Shaping a minibinder against an antibiotic biosynthesis monooxygenase

The surface our binder covers runs from a helical stretch, where aromatic rings lie among long, positively charged side chains, across neighboring strands to a proline-bearing loop. It belongs to an antibiotic biosynthesis monooxygenase from the Bacteroidota/Chlorobiota group. All structures and outcomes here are computed, and real binding may differ.

The target sequence: MLTRIVKMTFKEDKLEDFRRIFERSIDKIRSFEGCTYVELSRDTHRKNVYFTYSKWTSEEMLNAYRNSKMFRSTWSEVKKLFAEPPEAHSLYTVHSSEEKVKV

The starting binder, 79 residues long: QRRLSPRVRELLRWLFADVQLLGPPSAAVEQADNPVERAFLREYARRVEAAGNLSEAEQRRVMEEVAEEFADELEALLQ

This is the structural model for those sequences.
Amino acid sequence: MLTRIVKMTFKEDKLEDFRRIFERSIDKIRSFEGCTYVELSRDTHRKNVYFTYSKWTSEEMLNAYRNSKMFRSTWSEVKKLFAEPPEAHSLYTVHSSEEKVKV
Amino acid sequence: QRRLSPRVRELLRWLFADVQLLGPPSAAVEQADNPVERAFLREYARRVEAAGNLSEAEQRRVMEEVAEEFADELEALLQ
């Protein structure tokens, strides 16, 4: 299980544009093969700083999403809205307070 | 070994973020509007793809190496 975190800092007058793009994209992202969770969060103090938090069954599945035409199309719109370069991290869980679901 | 200017280093932060968020490096080439950035990204993409399974750190190093070779063009772009 892989966690992907992307920090995005937007131009303040472009926040509505970002919100609309993400609203029409979130279900498509969640439906992509290998995606098990998607969440958008905002920094508690900096109203123009957002984080996507997503979970993927493997790095290969995340990379397939990143190579997709869906992602490339969305990214071409979103990147125009950034005030600062985004940061991305791919993470494995080392410890958690809950066990993974067993089937 | 030449140090890139702070302006070029900032541009590289943007370009690297773009190639790291897009899947294949060639996708970033397709979206570049500036001919100098496009030529730079094309050479970057060629090296990363030819080398195969590079880590993020190795990809960053490749971008810095190509940027040193394109330094004059990149500096001129930012004037």

Each variant is compared with the baseline, the best design up to that point. Edits are always made to the binder.

1. Which way does predicted binding move with R13→F and L22→S? R13, in the first helix, rests on the target's P85, while L22, in the following loop, lies against the target's F71 and W75 and makes a backbone hydrogen bond to its R66. Downward. The variant has no reliable pose, so contacts cannot explain the drop, though serine is probably a poor cover for aromatic rings.

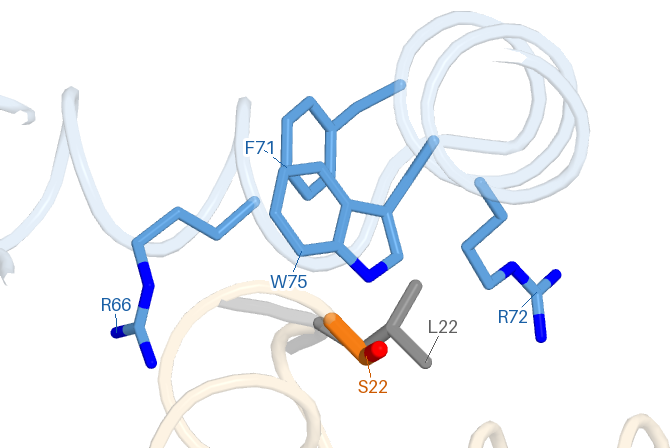
L22→S, with the variant laid onto the earlier pose near the target's R66, F71, R72 and W75; old side chains are gray, new ones orange and target residues blue. Here and below, any dashes link polar atoms that lie close in one sampled model; only those that persist from model to model count as bonds in the text.

2. With L22→I and E30→V, which alter that same leucine and a second-helix glutamate paired with the target's R72, would you predict a stronger or weaker binder? Neither; it is comparable. I22 keeps only the target's W75, V30 finds no lasting partner, and L21 leaves the target's P86. The salt bridge seems dispensable here.

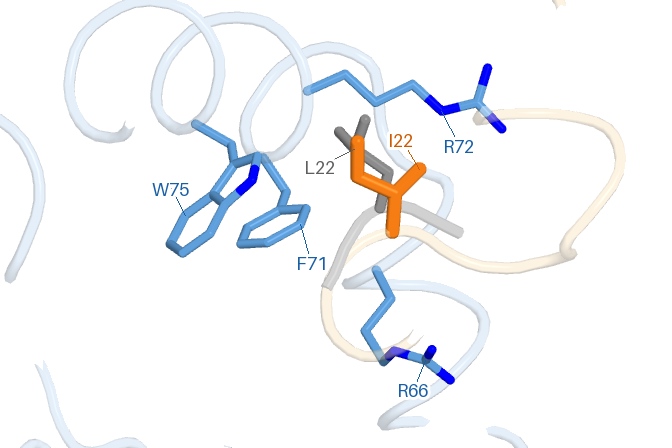
L22→I beside the target's R66, F71, R72 and W75.

3. Are A17→E and L21→Q expected to hurt binding? In the first helix, A17 meets the target's P85 and P86, and L21 its V6, W75, P86 and A88. Yes, predicted binding suffers. No dependable pose emerges, but placing polar groups against this greasy patch is a plausible cause.

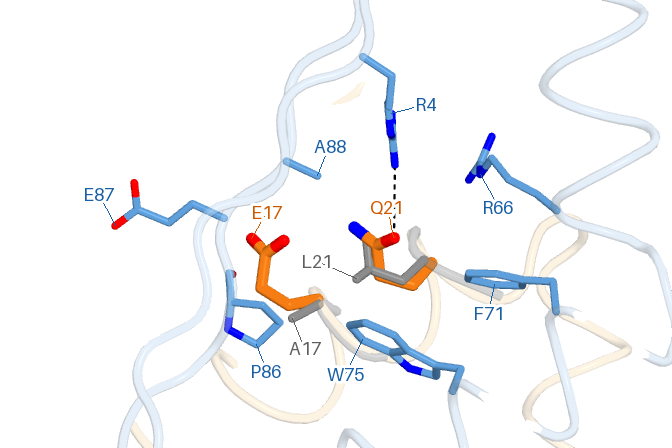
L21→Q and A17→E near the target's R66, F71, W75, P86 and A88.

4. Would a variant with L21→M and G23→W be preferred over the baseline? L21 occupies that greasy patch, and loop residue G23 only grazes the target's R66 and N67. Yes, it is predicted to bind far better, and becomes the baseline. M21 contacts the target's V6, F71 and W75 and makes a backbone hydrogen bond to R66. W23 lies on the target's N63 and R66, with a backbone hydrogen bond to R72. A flexible chain and a broad ring probably cover more surface, though their shares cannot be separated.

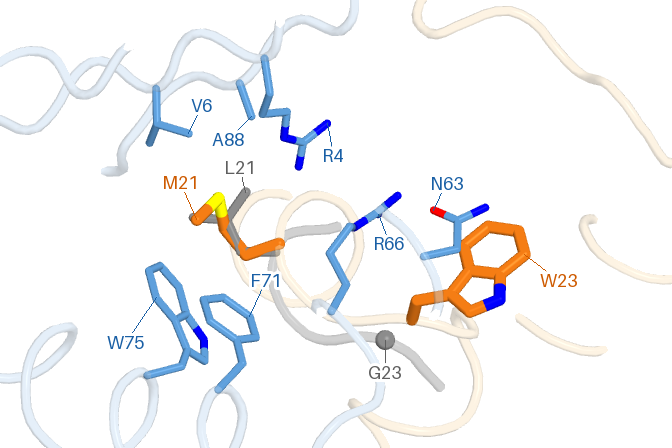
L21→M and G23→W among the target's V6, N63, R66, F71 and W75.

5. Where does predicted binding go with W14→M and Q31→W? W14, in the first helix, spans the target's loop from F82 to P85; Q31, in the second, hydrogen-bonds to the target's K79 and the backbone of R72. Sharply downward. M14 has no stable contact, W31 merely leans on the target's R72, and L22 and W23 lose contacts too. Methionine may be too narrow for the loop, and tryptophan awkward at 31.

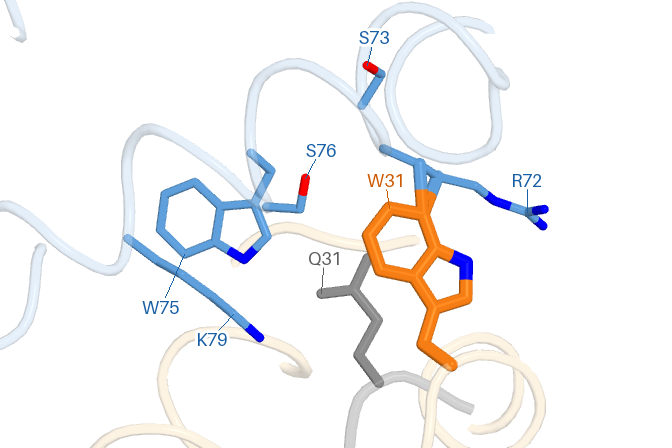
Q31→W beside the target's R72, W75, S76 and K79.

6. Should M21→V and P24→S give a stronger or weaker binder? M21 reaches the target's V6, F71 and W75, while loop residue P24 brushes its N67 and R72. Much weaker, by prediction. V21 keeps the target's rings but misses V6, S24 holds nothing steadily, and L22 and W23 lose their contacts with the target's R72. Valine may be too short, and removing proline may loosen the loop.

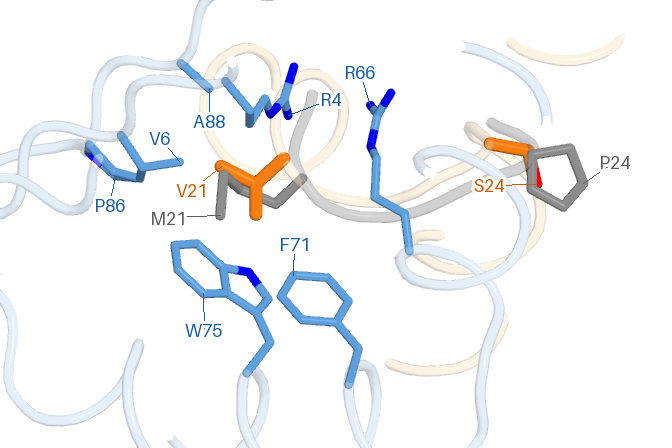
M21→V and P24→S near the target's V6, R66, F71 and W75.

7. Before we commit to V19→H and L22→A, do they hurt? V19, in the first helix, skims the target's R66, and L22 now covers its F71, R72 and W75. Yes, predicted binding falls. Both new residues make backbone hydrogen bonds to the target's R66, but A22 leaves all that surface, and W23 and Q31 lose bonds to the target's R72. Added hydrogen bonding apparently cannot replace the packing.

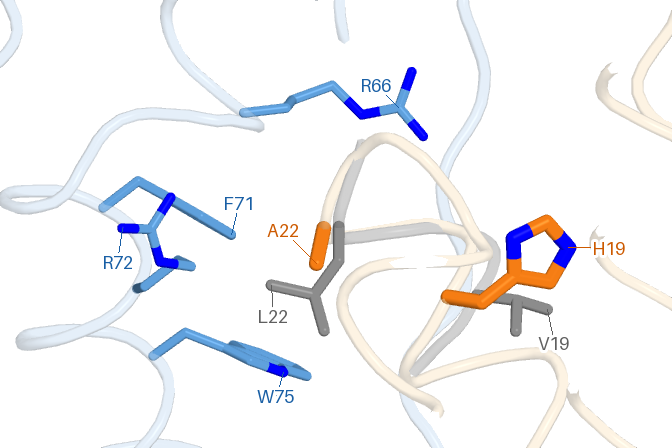
L22→A and V19→H near the target's R66, F71, R72 and W75.

8. Would A17→G with A27→R be favored over the baseline? A17 sits on the target's P86, and A27, in the second helix, hardly reaches its R72. No; neither design is predicted to bind better. G17 all but leaves the proline. R27 hydrogen-bonds to the target's N67 and lies along R72, where like charges may offset the gain, and W23 loses its bond to that arginine.

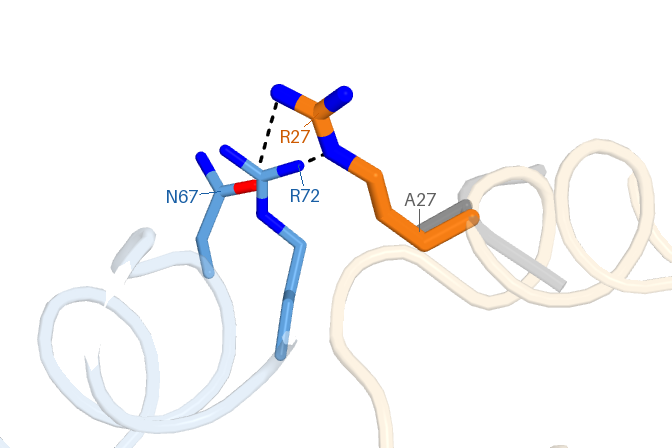
A27→R beside the target's N67 and R72.

9. In which direction do L22→F and Q31→M shift predicted binding? L22 lies on the target's F71, R72 and W75, and Q31 hydrogen-bonds to its R72 backbone and K79. Upward, and both edits carry forward. F22 keeps leucine's partners, M31 settles along the target's R72, W75, S76 and K79, and M21 gains the target's A88. Ring-to-ring contact and a pliable nonpolar chain probably suit this helix, though either edit could dominate.

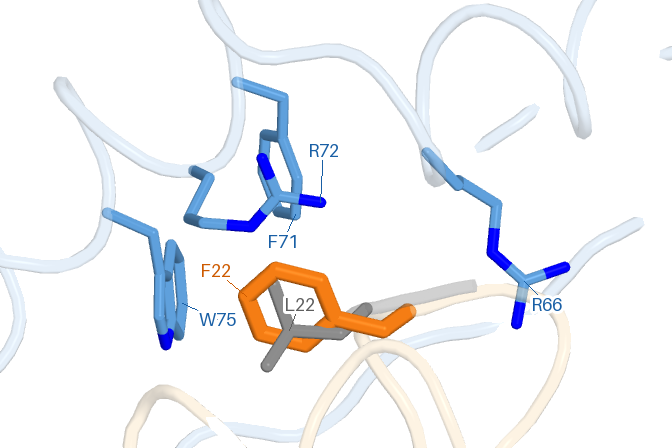
L22→F against the target's R66, F71, R72 and W75.

10. Would you expect D18→E and F22→Y to strengthen or weaken the binder? D18, in the first helix, hydrogen-bonds to the target's W75 and pairs with its K79; F22 covers the target's F71, R72 and W75. Weaken it, says the prediction. E18 keeps the salt bridge without the hydrogen bond. Y22 retains the same partners, but M31 slips off the target's W75 and K79, and M21 off A88. The added hydroxyl may disturb the fit.

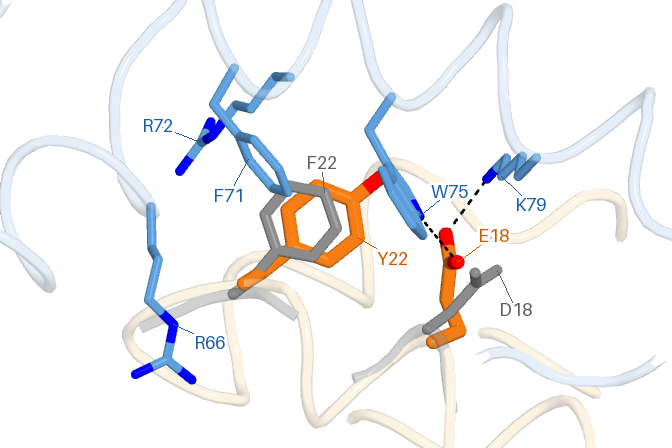
F22→Y and D18→E near the target's F71, R72, W75 and K79.

11. Do W14→V and W23→T harm predicted binding? W14 covers the target's F82 to P85, and W23 its N63 and R66. Yes, severely. T23 keeps the same partners, whereas V14 scarcely reaches the target's P85. The uncovered loop is a likely cause, although threonine also offers less surface.

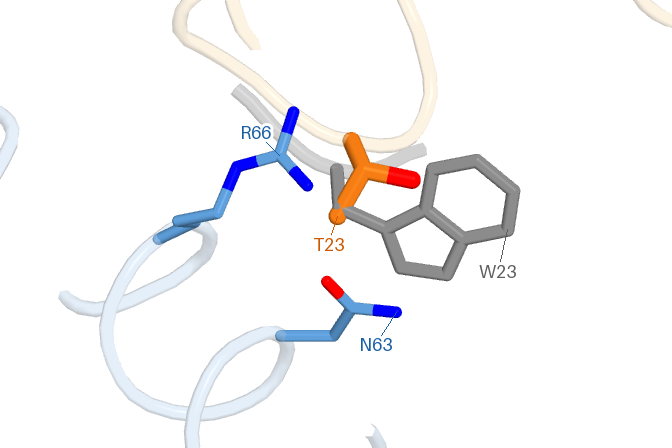
W23→T beside the target's N63 and R66.

12. Would F22→G with W23→P be chosen over the baseline? These loop neighbors cover the target's F71, R72 and W75, and its N63 and R66, respectively. No, the baseline is predicted to bind better. G22 keeps just its backbone bond to the target's R66. P23 moves onto the target's F71 and W75, and M21 shifts from the target's F71 toward M8. The rearrangement seems only partly to make up for the missing rings.

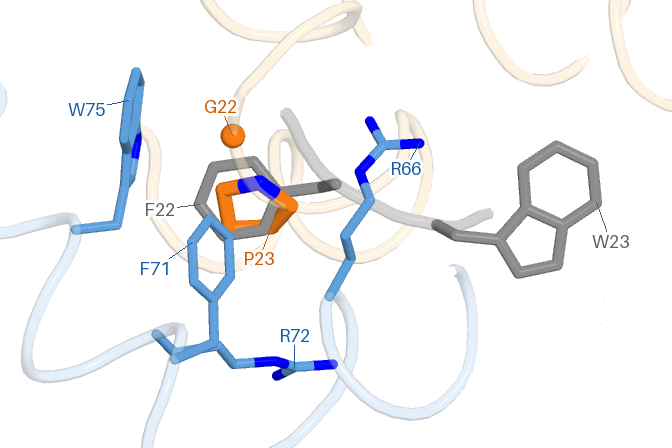
F22→G and W23→P, with the old binder laid onto the new pose near the target's R66, F71, R72 and W75.

13. Which way does predicted binding move when W14→L and W23→N replace the rings on the target's F82 to P85 loop and its N63 and R66? Far downward. N23 preserves its partners, but L14 holds only the target's P85. Like methionine and valine, leucine appears unable to span the loop, though none is tested alone.

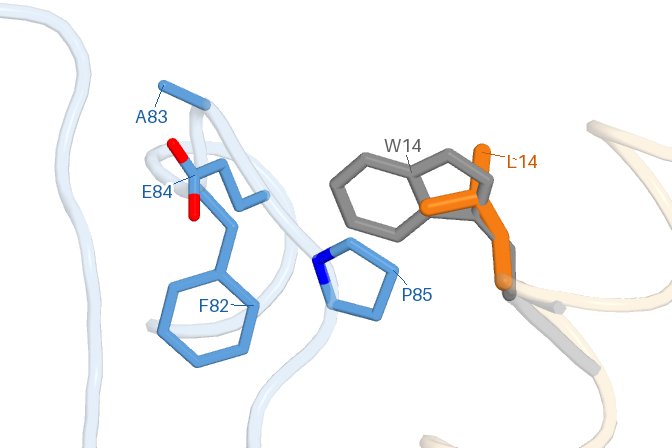
W14→L beside the target's F82, A83, E84 and P85.

14. Is the binder predicted to be stronger or weaker with W23→E and P24→V? W23 rests on the target's N63 and R66, and P24 lightly touches its N67. Weaker. E23 keeps the target's N63 and hydrogen-bonds to N67, but leaves R66 despite their opposite charges. V24 remains marginal, and M31 loses the target's W75 and K79. That arginine may favor a broad ring over an acid at 23.

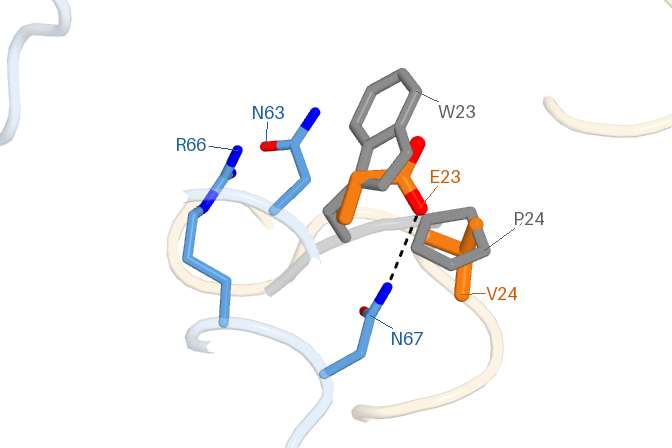
W23→E and P24→V near the target's N63, R66 and N67.

15. Would W23→G and M31→F cost us binding? W23 covers the target's N63 and R66, and M31 runs along its R72, W75, S76 and K79. Yes, the predicted loss is large. G23 makes only glancing contact, and F31 keeps just the target's R72 and S76. E30 pairs with that arginine again, but apparently cannot compensate for the lost packing.

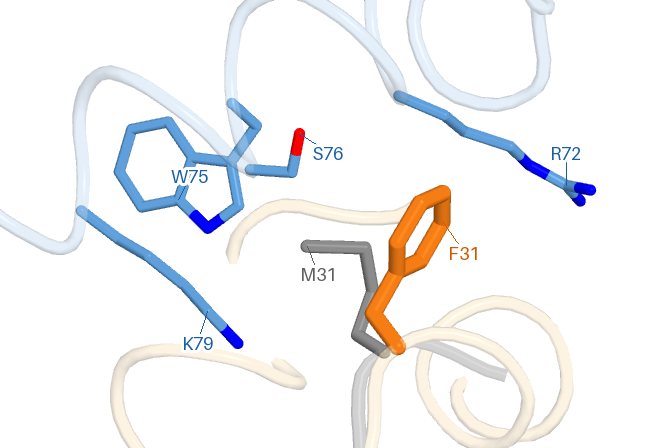
M31→F beside the target's R72, W75, S76 and K79.

16. Would D18→E with L41→I be preferred over the baseline? D18 bonds to the target's W75 and K79, while L41, in the third helix, has no regular target contact. Yes, it is predicted to bind better and becomes the baseline. E18 keeps both bonds and also packs against the target's W75. The binder's E30 and D33 form salt bridges with the target's R72 and K79, respectively, although M31 packs less widely. Glutamate's reach probably helps, which casts suspicion on tyrosine in variant 10, but I41, still away from the target, could contribute indirectly.

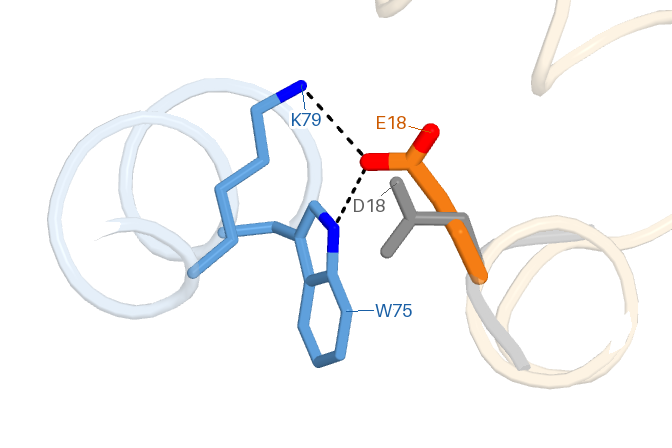
D18→E beside the target's W75 and K79.

17. Where do E18→V and Q20→D take predicted binding? E18 engages the target's W75 and K79, and Q20, in the same helix, makes a backbone hydrogen bond to its R66. Downward. D20 preserves that bond, but V18 loses the salt bridge and barely meets the target's W75. The missing acid is the likelier explanation.

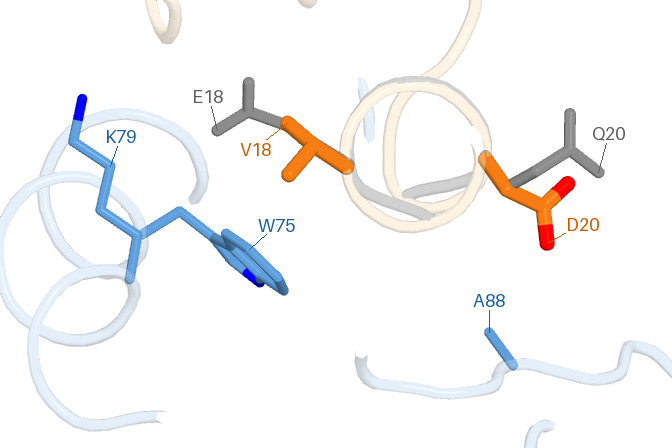
Q20→D and E18→V near the target's W75, K79 and A88.

18. Would you call a binder with F22→T and M31→W stronger or weaker? F22 covers the target's F71, R72 and W75; M31 lies on its R72 and W75, with a backbone hydrogen bond to K79. Weaker, in the prediction. T22 keeps only its backbone bond to the target's R66, and W31 contacts the target's W75 and S76. The salt bridges from E30 and D33 vanish. New hydrogen bonds to the target's R4 and H89 apparently cannot repay these losses.

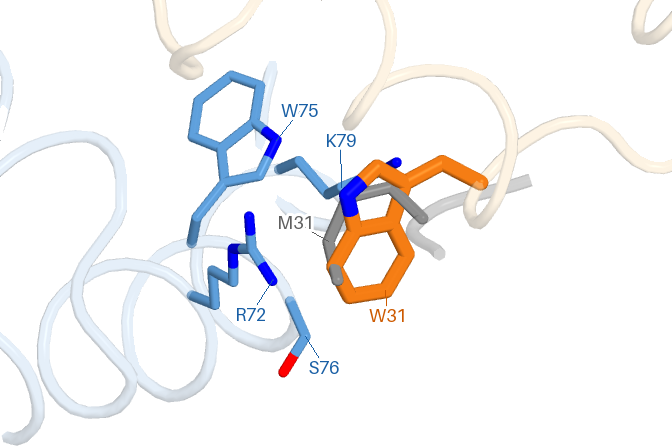
M31→W beside the target's R72, W75, S76 and K79.

The best design is variant 16, carrying D18→E, L21→M, L22→F, G23→W, Q31→M and L41→I. It has a confidently modelled interface and is predicted to bind far better than the start.

Its sequence: QRRLSPRVRELLRWLFAEVQMFWPPSAAVEMADNPVERAFIREYARRVEAAGNLSEAEQRRVMEEVAEEFADELEALLQ

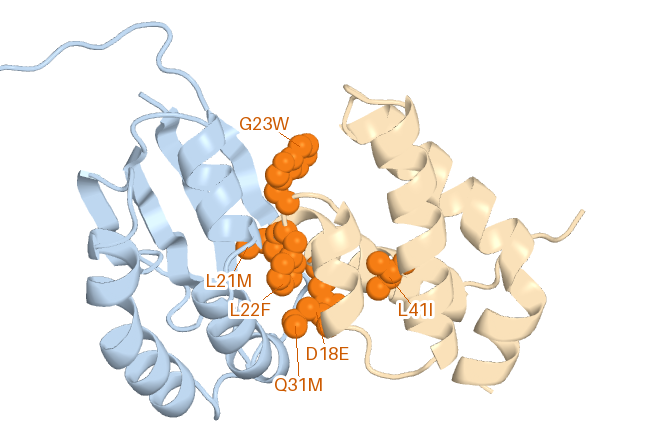
The final complex, with the target pale blue, the binder pale orange and side chains that differ from the start as orange spheres.

What does this target want from a binder? Remembering that every edit comes in a pair, the predictions favor broad packing: tryptophan at binder position 14 across the target's F82 to P85, methionine at 21 reaching its V6 and aromatic rings, phenylalanine at 22 on its F71, R72 and W75, and tryptophan at 23 over its N63 and R66. They favor flexible methionine at 31, a small residue at 17, and an acid at 18 for the target's W75 and K79. Backbone hydrogen bonds to the target's R66 and salt bridges from the binder's E30 and D33 complete the interface.

The predictions disfavor smaller side chains at 14 and 23, short or polar ones at 21, small or hydroxyl-bearing ones at 22, aromatic rings at 31, and losing the charge at 18 or the proline at 24.